Student: The target is acylphosphatase from Lactobacillaceae: MRAVTLQASGRVQGVGFRWATKVAADKCGVNGIVRNLMDGSVFIEAEGEDQRVQVFIDVIKQSPTDFGKVNKLIVNDVEPQNYHNFRITN

The starting nanobody is: EVQLVESGGGLVKPGGSLRLSCAASGRTFIIKGMAWFRQAPGKEREFVSAINWGGSTKYADSVKGRFTISRDNAKNSLYLQMNSLRAEDTAVYYCAASIFGVVAPLEELYDYWGQGTLVTVSS

Predicted starting complex, target first:
């Protein structure tokens, strides 16, 4: 079990990034949330099996959609919140 | 939609070589990564190798140094050169493609799959 927060900066709002993040999370089999932040970045919580979480981070780093671009990604390991799905909370 | 068609499977003696091909057709511009998986009788499907359009590759430990994955940009094709083949390489080999640009052994990331091509390594 691994849990992380991600903060993605770049062209990540208004381009379908949160929806694409949910699709990627569901495919990777990780649970959590994604939401926009007021500073224009996107905040993500993701938890699951260690390998699946790492693959999810790699997908986000390369942007899960062609319309987005991640210029900076801050990753922090955190305690699990025990999510049962992945959802957009905005 | 994307269609994937594998070819090049067959019967080969231990120590021999074989080259698999996978042709992608349809909406190929959405594909960011491709992989080979294989499934031997009675076993779970396992990762063999992956390549993304950024040039990164990954190999399963069991095939490192013997197998080489490559792609042809002009033909939307994926290849697997298999050298020093062993009996344990006998399996149906599947081509798979992902809309994500990662090299990962996780089957769930691959959205499109071919029908497979049989490789038999036997005396």
């Amino acid at each position: 079990m691994r849990a992380v927060t991600l903060q993605a900066s770049g062209r990540v709002q208004g381009v379908g990034f949160r929806w694409a993040t949910k699709v990627a999370a569901d495919k990777c089999g990780v649970n959590g949330i994604v939401r926009n932040l007021m500073d224009g970045s996107v905040f993500i919580e993701a938890e699951g099996e260690d390998q699946r979480v790492q693959v999810f981070i790699d997908v986000i780093k390369q942007s899960p959609t062609d319309f987005g671009k991640v210029n900076k990604l801050i990753v922090n390991d955190v305690e699990p919140q025990n999510y049962h799905n992945f959802r957009i909370t905005n | 939609e994307v269609q994937l068609v594998e070819s090049g499977g067959g019967l080969v003696k231990p120590g021999g070589s074989l080259r698999l091909s996978c042709a992608a057709s349809g909406r190929t511009f959405i594909i960011k990564g491709m992989a080979w998986f294989r499934q031997a009788p009675g076993k779970e499907r396992e990762f063999v190798s992956a390549i993304n359009w950024g040039g990164s590759t990954k190999y399963a430990d069991s095939v490192k140094g013997r197998f080489t994955i490559s792609r042809d940009n002009a033909k939307n094709s994926l290849y697997l050169q298999m050298n020093s083949l062993r009996a344990e390489d006998t399996a149906v080999y599947y081509c798979a493609a992902s809309i994500f640009g990662v090299v990962a052994p996780l089957e769930e990331l691959y959205d499109y799959w071919g029908q497979g091509t049989l490789v038999t390594v036997s005396s």

Tutor: Every structure and outcome here comes from a computer prediction, with nothing measured in a lab.

Student: Numbering sequentially along each chain, what does the binder mutation p.Phe100Tyr do?

Tutor: Phe100, in CDR3, rests against the target's Ala24, Lys27, Val59 and Pro64. The mutation is expected to enhance affinity and joins the baseline. Tyrosine keeps an aromatic ring against Ala24, Lys27 and Val59, though these contacts don't explain the gain.

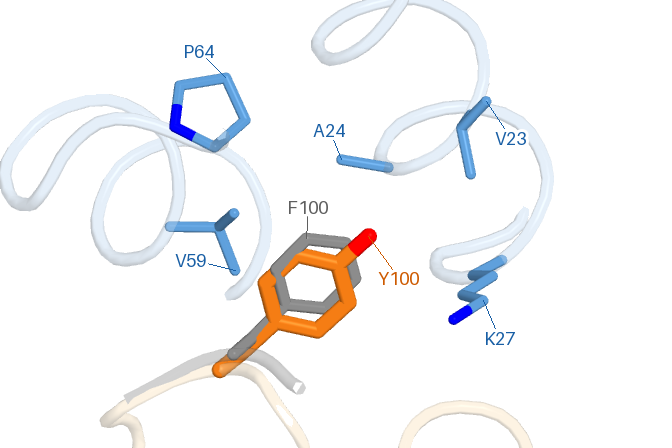
Close-up of p.Phe100Tyr, with the old side chain gray, the new one orange, and target Ala24, Lys27, Val59 and Pro64 blue. The close-ups each come from a single predicted structure, whose polar contacts are dashed; the text follows the consensus of the predictions, so the two can differ.

Student: And p.Gly101Ser, next door?

Tutor: Gly101 makes a backbone hydrogen bond to target Gln62. With serine, the modelled interaction gets weaker. Ser101 only grazes Gln62, but the missing bond need not be the cause.

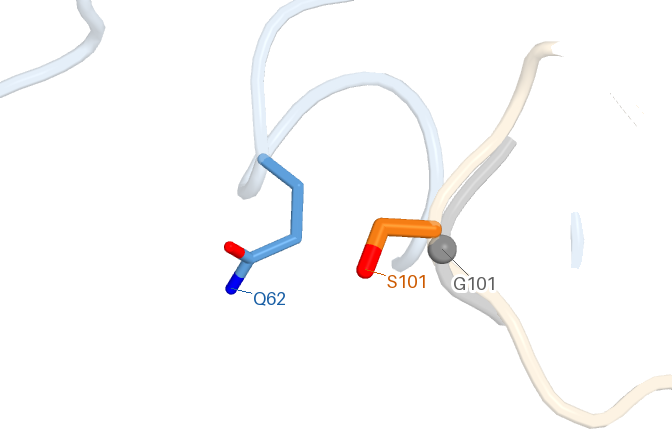
p.Gly101Ser beside target Gln62.

Student: What about p.Lys32His + p.Tyr100Asp?

Tutor: Lys32, in CDR1, forms a salt bridge with target Asp66, while Tyr100 covers target Ala24, Lys27 and Val59. This variant is a far poorer predicted binder than the baseline. It has no reliable pose, and the pair alone cannot show which mutation is responsible.

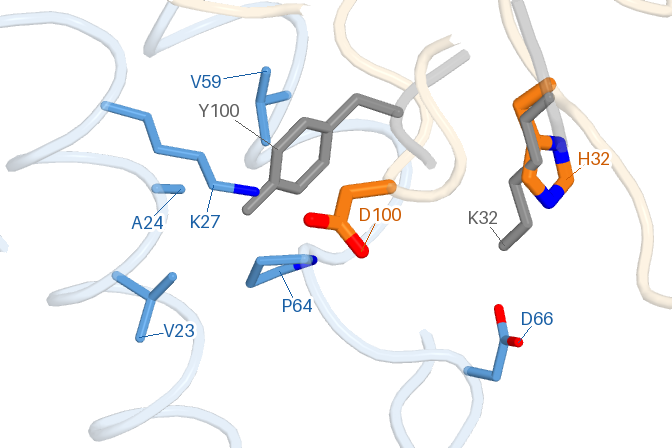
p.Lys32His + p.Tyr100Asp laid onto the baseline pose, near target Ala24, Lys27, Val59 and Asp66.

Student: And p.Tyr100Asp alone?

Tutor: It removes the same ring from that patch, and the variant underperforms badly in silico. Again no dependable pose emerges. A short, charged side chain probably suits this largely nonpolar surface poorly, even with a target lysine nearby.

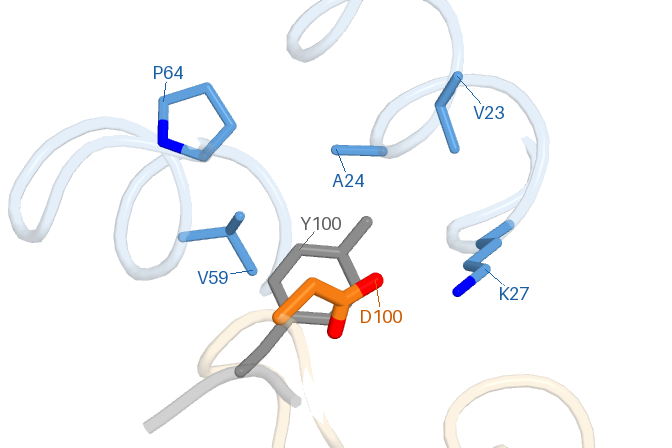
p.Tyr100Asp laid onto the baseline pose, with target Ala24, Lys27 and Val59.

Student: How does p.Tyr100Leu fare?

Tutor: An aliphatic group replaces the ring on target Ala24, Lys27 and Val59, which is expected to reduce affinity sharply. The pose shifts, with Leu100 against target Val23, Ala24 and Lys27. Binder Gly101, Val102 and Ala104 lose their respective contacts with target Gln62, Asp58 and Val55. Hydrophobicity alone seems insufficient, and the ring's shape may help seat the loop.

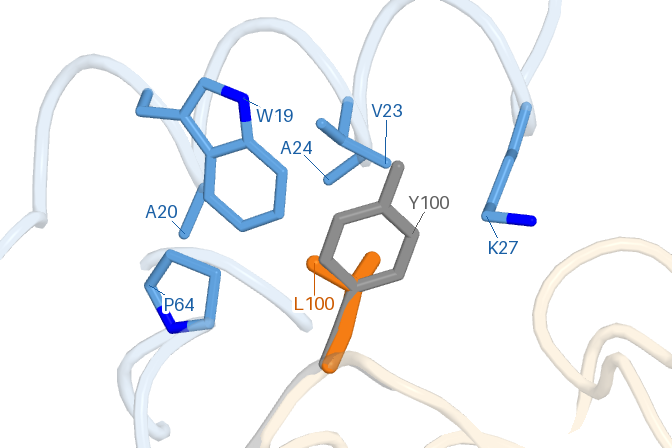
p.Tyr100Leu with the old binder laid onto the new pose, near target Val23, Ala24 and Lys27.

Student: What happens with p.Val102Leu + p.Pro105Leu?

Tutor: In CDR3, Val102 lies against target Asp58 and Val59, and Pro105 brushes target Gln51. The modelled interaction gets weaker. Leu102 keeps valine's partners, while Leu105 finds no lasting one. Binder Tyr100 leaves target Ala24 and binder Ala104 leaves target Val55, suggesting that the loop fits less well.

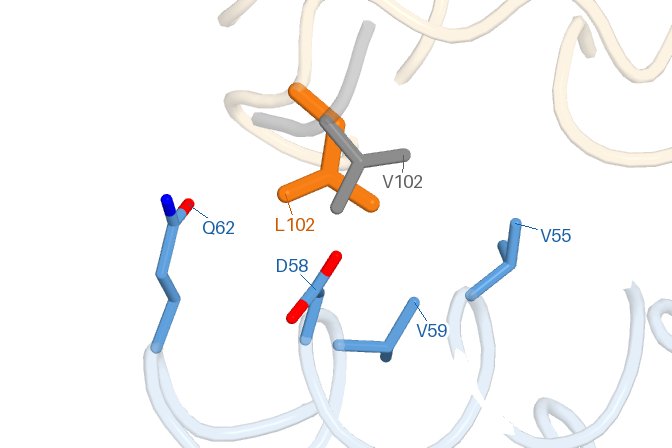
p.Val102Leu from this pair, with target Asp58 and Val59.

Student: And p.Leu106Thr?

Tutor: Leu106, also in CDR3, leans on target Arg52 and Val55. The variant is expected to be a weaker binder. Thr106 only skims target Lys27 and Arg52, and binder Glu108 loses its salt bridge to Arg52. The smaller, more polar side chain probably gives up useful hydrophobic contact with Val55.

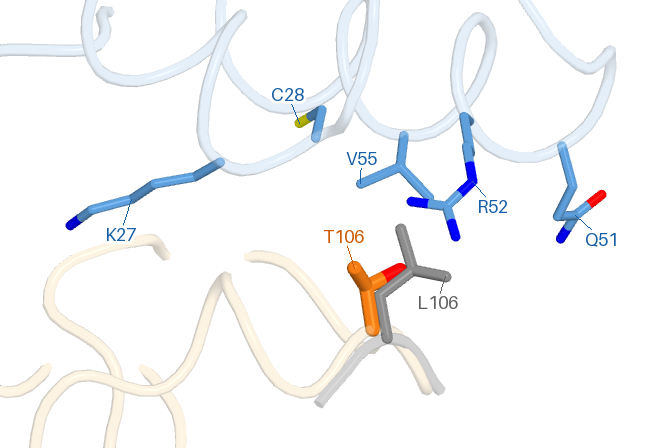
p.Leu106Thr among target Lys27, Arg52 and Val55.

Student: What does p.Val102Leu do by itself?

Tutor: It enlarges the side chain facing target Asp58 and Val59, and the variant underperforms the baseline in silico. Leucine touches the same residues, so the contacts give no explanation. Valine's compact shape may simply fit better.

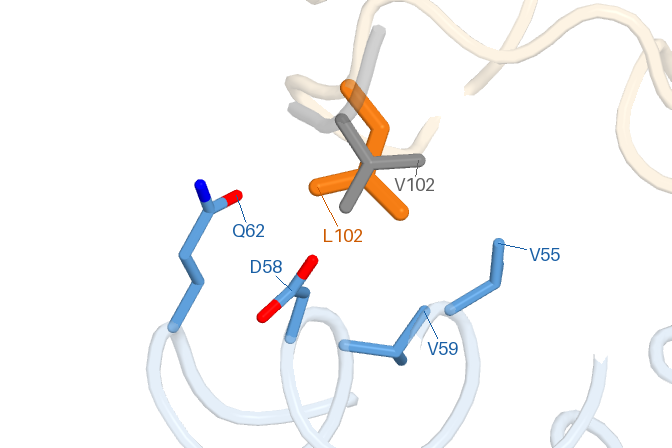
p.Val102Leu facing target Val55, Asp58, Val59 and Gln62.

Student: How about p.Leu106Gly?

Tutor: That deletes the side chain resting on target Arg52 and Val55. The modelled interaction gets much weaker, and the binder cannot be placed with confidence. Lost hydrophobic packing and a more flexible backbone could both contribute.

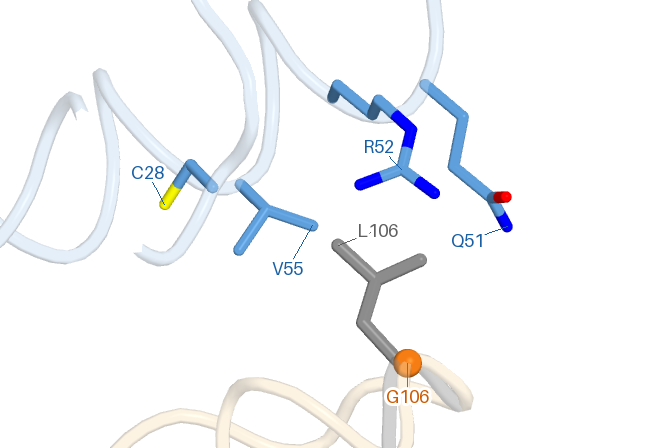
p.Leu106Gly laid onto the baseline pose, beside target Arg52 and Val55.

Student: Back in CDR1, what about p.Lys32Tyr?

Tutor: Lys32 pairs with the negative charge of target Asp66. The mutation is expected to reduce affinity greatly. Tyrosine lies against Asp66 and hydrogen-bonds to it, but a neutral contact apparently cannot replace the salt bridge.

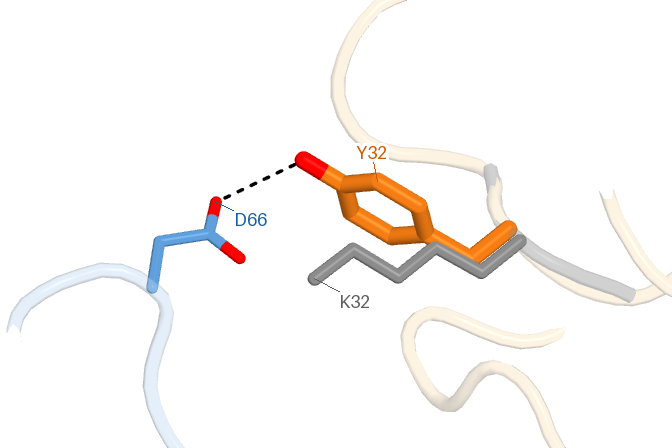
p.Lys32Tyr next to target Asp66.

Student: And p.Val103Pro + p.Leu106Ile?

Tutor: Val103, in CDR3, has no consistent target contact, whereas Leu106 meets target Arg52 and Val55. The variant outperforms in silico, so both mutations enter the baseline. Pro103 also stays off the target, and Ile106 keeps leucine's partners. Binder Glu108 trades its Arg52 salt bridge for packing against target Lys27, and binder Leu109 reaches target Cys28. Proline may stiffen the loop, or isoleucine may fit more snugly, but their effects can't be separated.

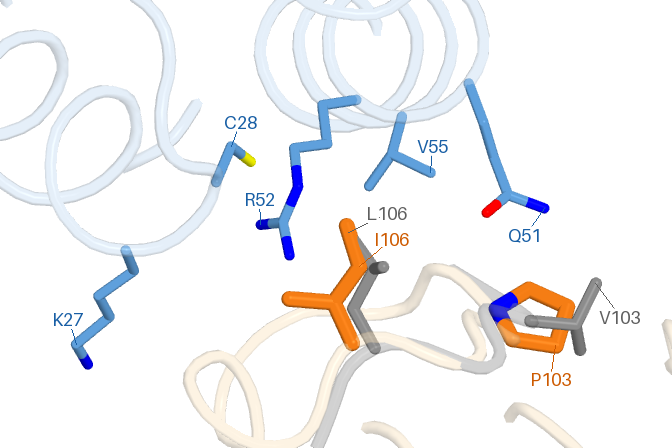
p.Val103Pro + p.Leu106Ile with target Lys27, Cys28, Arg52 and Val55.

Student: What comes of p.Lys32Leu + p.Lys58Thr?

Tutor: Lys32 bridges to target Asp66, and the binder's Lys58, in CDR2, just reaches target Gln51. The result is a much poorer predicted binder. Neither replacement stays in touch with the target. Losing the salt bridge is a plausible cause, though the CDR2 mutation may also matter.

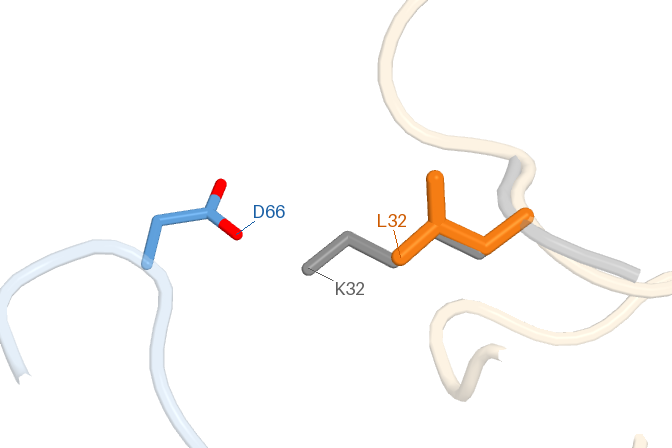
p.Lys32Leu from this pair, with target Asp66.

Student: How does p.Tyr100Ile compare?

Tutor: Tyr100 spans target Ala24, Lys27 and Val59. With isoleucine, the modelled interaction gets far weaker. Ile100 retains only Val59, and although binder Leu109 now meets Lys27, a short branched side chain seems unable to do the ring's job.

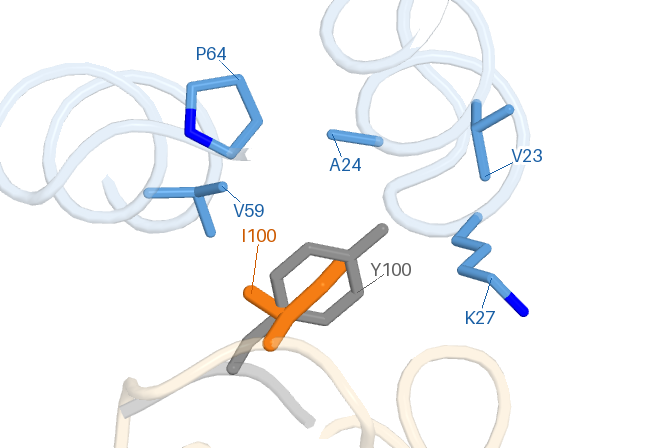
p.Tyr100Ile near target Ala24, Lys27 and Val59.

Student: And p.Val102Lys + p.Pro105Lys?

Tutor: Val102 sits on target Asp58 and Val59, and in this baseline Pro105 rests against target Gln51. The variant is expected to be a far weaker binder, with no trustworthy pose. Long, charged side chains may be hard to accommodate where compact nonpolar ones sit, though neither mutation is isolated here.

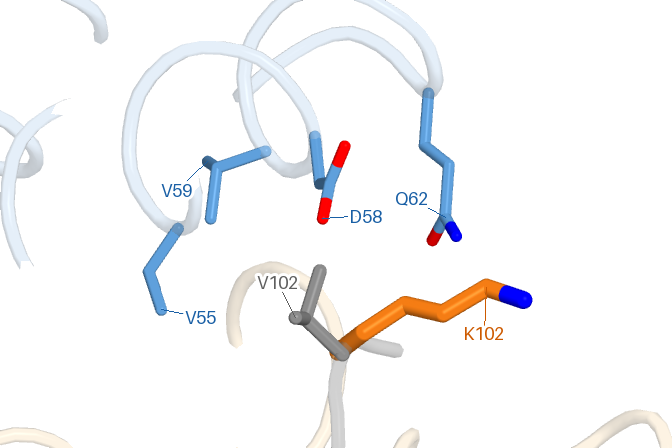
p.Val102Lys from this pair laid onto the baseline pose, with target Asp58 and Val59.

Student: What about p.Lys58Tyr?

Tutor: Binder Lys58 has only a glancing contact with target Gln51. The variant underperforms heavily in silico. Tyr58 has no stable partner, and binder Gly101 loses its hydrogen bond to target Gln62. These changes don't readily explain so large an effect.

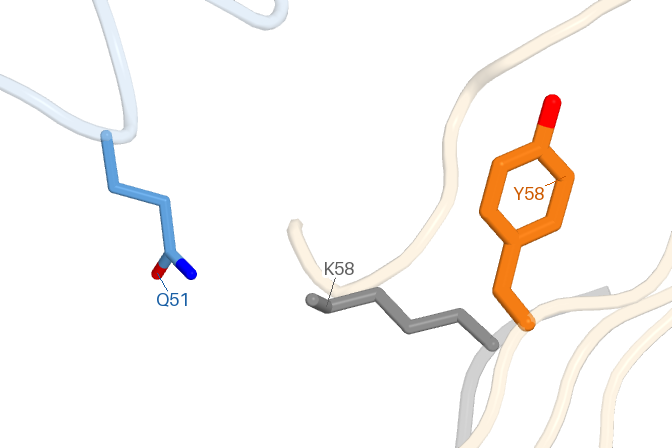
p.Lys58Tyr with target Gln51.

Student: What does p.Tyr100Met + p.Gly101Asn do?

Tutor: Tyr100 covers target Ala24, Lys27 and Val59, and the Gly101 backbone bonds to target Gln62. Together the mutations are expected to reduce affinity steeply. Met100 keeps Ala24 and Lys27 but misses Val59, and Asn101 scarcely reaches Gln62, although binder Glu108 regains its salt bridge with target Arg52. Given the other variants at position 100, the missing ring is a suspect.

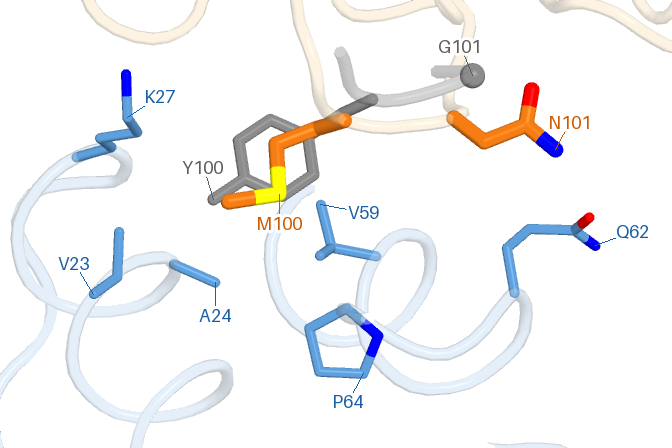
p.Tyr100Met + p.Gly101Asn with target Ala24, Lys27, Val59 and Gln62.

Student: And p.Lys32Glu?

Tutor: This reverses the charge that pairs with target Asp66. The modelled interaction gets much weaker. Glu32 puts a carboxylate close to that of Asp66, so attraction probably turns into repulsion.

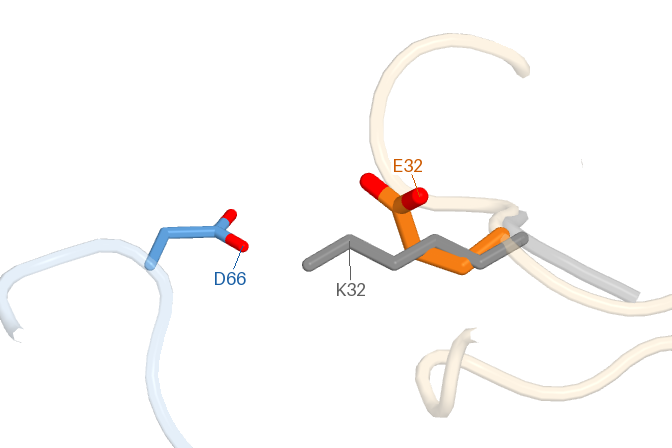
p.Lys32Glu opposite target Asp66.

Student: What about p.Gly101Asn alone?

Tutor: It replaces the glycine bonded to target Gln62, with Tyr100 left in place. This is a better predicted binder and becomes the baseline. Asn101 only brushes Gln62, but binder Tyr100 gains target Pro64, binder Pro105 gains target Val55, and binder Glu108 returns from target Lys27 to its Arg52 salt bridge. Binder Ile106 and Leu109 give up target Arg52 and Cys28, respectively. The benefit may come indirectly, from the loop resettling. The result also points to methionine as the liability in the earlier pair.

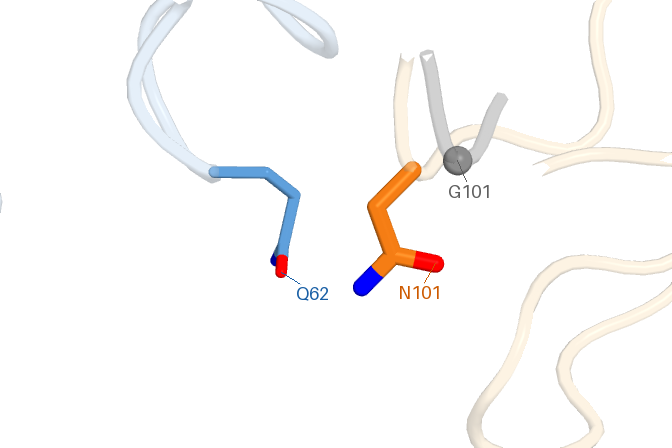
p.Gly101Asn beside target Gln62.

Student: How does p.Val102Ser + p.Pro105Thr fare?

Tutor: Val102 contacts target Asp58 and Val59, and Pro105 contacts target Gln51 and Val55. The variant is expected to be a weaker binder. Ser102 keeps only Val59, and binder Ala104 comes off Val55. Thr105 hydrogen-bonds to Gln51 and binder Lys58 forms a salt bridge with target Asp58, but these polar gains apparently don't repay the lost packing.

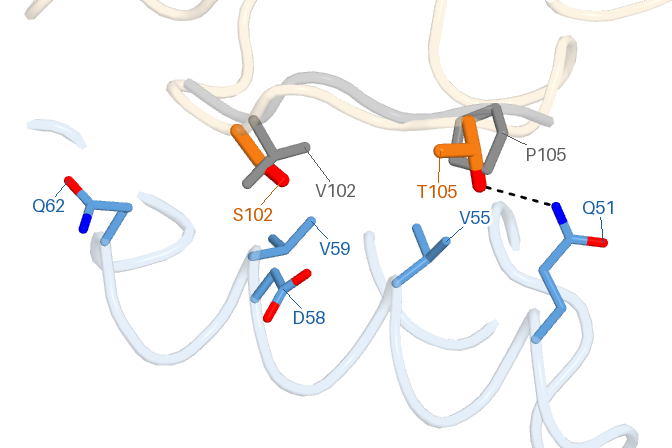
p.Val102Ser + p.Pro105Thr with target Gln51, Val55, Asp58 and Val59.

Student: Which design ranks highest overall?

Tutor: The one carrying p.Phe100Tyr + p.Gly101Asn + p.Val103Pro + p.Leu106Ile is a far better predicted binder than the start, and its interface is modelled with confidence. Its sequence is: EVQLVESGGGLVKPGGSLRLSCAASGRTFIIKGMAWFRQAPGKEREFVSAINWGGSTKYADSVKGRFTISRDNAKNSLYLQMNSLRAEDTAVYYCAASIYNVPAPIEELYDYWGQGTLVTVSS

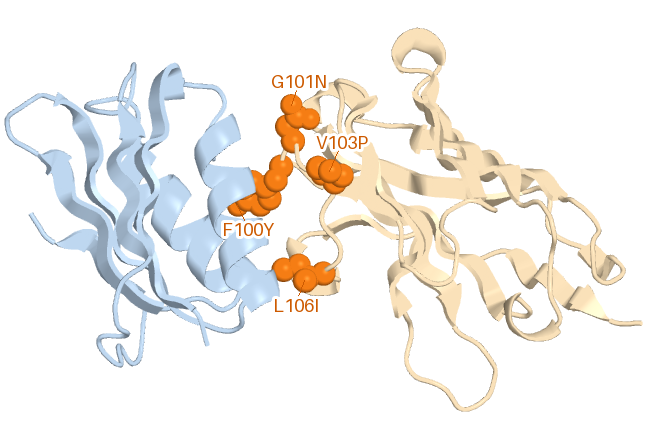
The whole final complex, with the target pale blue, the binder pale orange, and side chains that differ from the start as orange spheres.

Student: So what does this target want from a binder?

Tutor: The predictions favor a CDR3 that lays nonpolar side chains across the target's helices. Binder position 100 does best with an aromatic ring, preferably tyrosine, over target Ala24, Lys27, Val59 and Pro64. Compact Val102 suits target Asp58 and Val59, while binder Ala104, Pro105 and a bulky hydrophobic residue at 106 gather around target Val55. Asparagine is preferred at 101, and Pro103 with Ile106 is supported as a pair.

Salt bridges surround that packing. The clearest preference is for binder Lys32 opposite target Asp66. Binder Glu108 and Asp111 pair with target Arg52 and Lys27, though no variant tests them directly. Binder Lys58 is also worth keeping, for unclear reasons.

The predictions disfavor neutral or acidic residues at 32, aliphatic or acidic ones at 100, serine at 101, leucine at 102, polar or charged pairs at 102 and 105, and small residues at 106.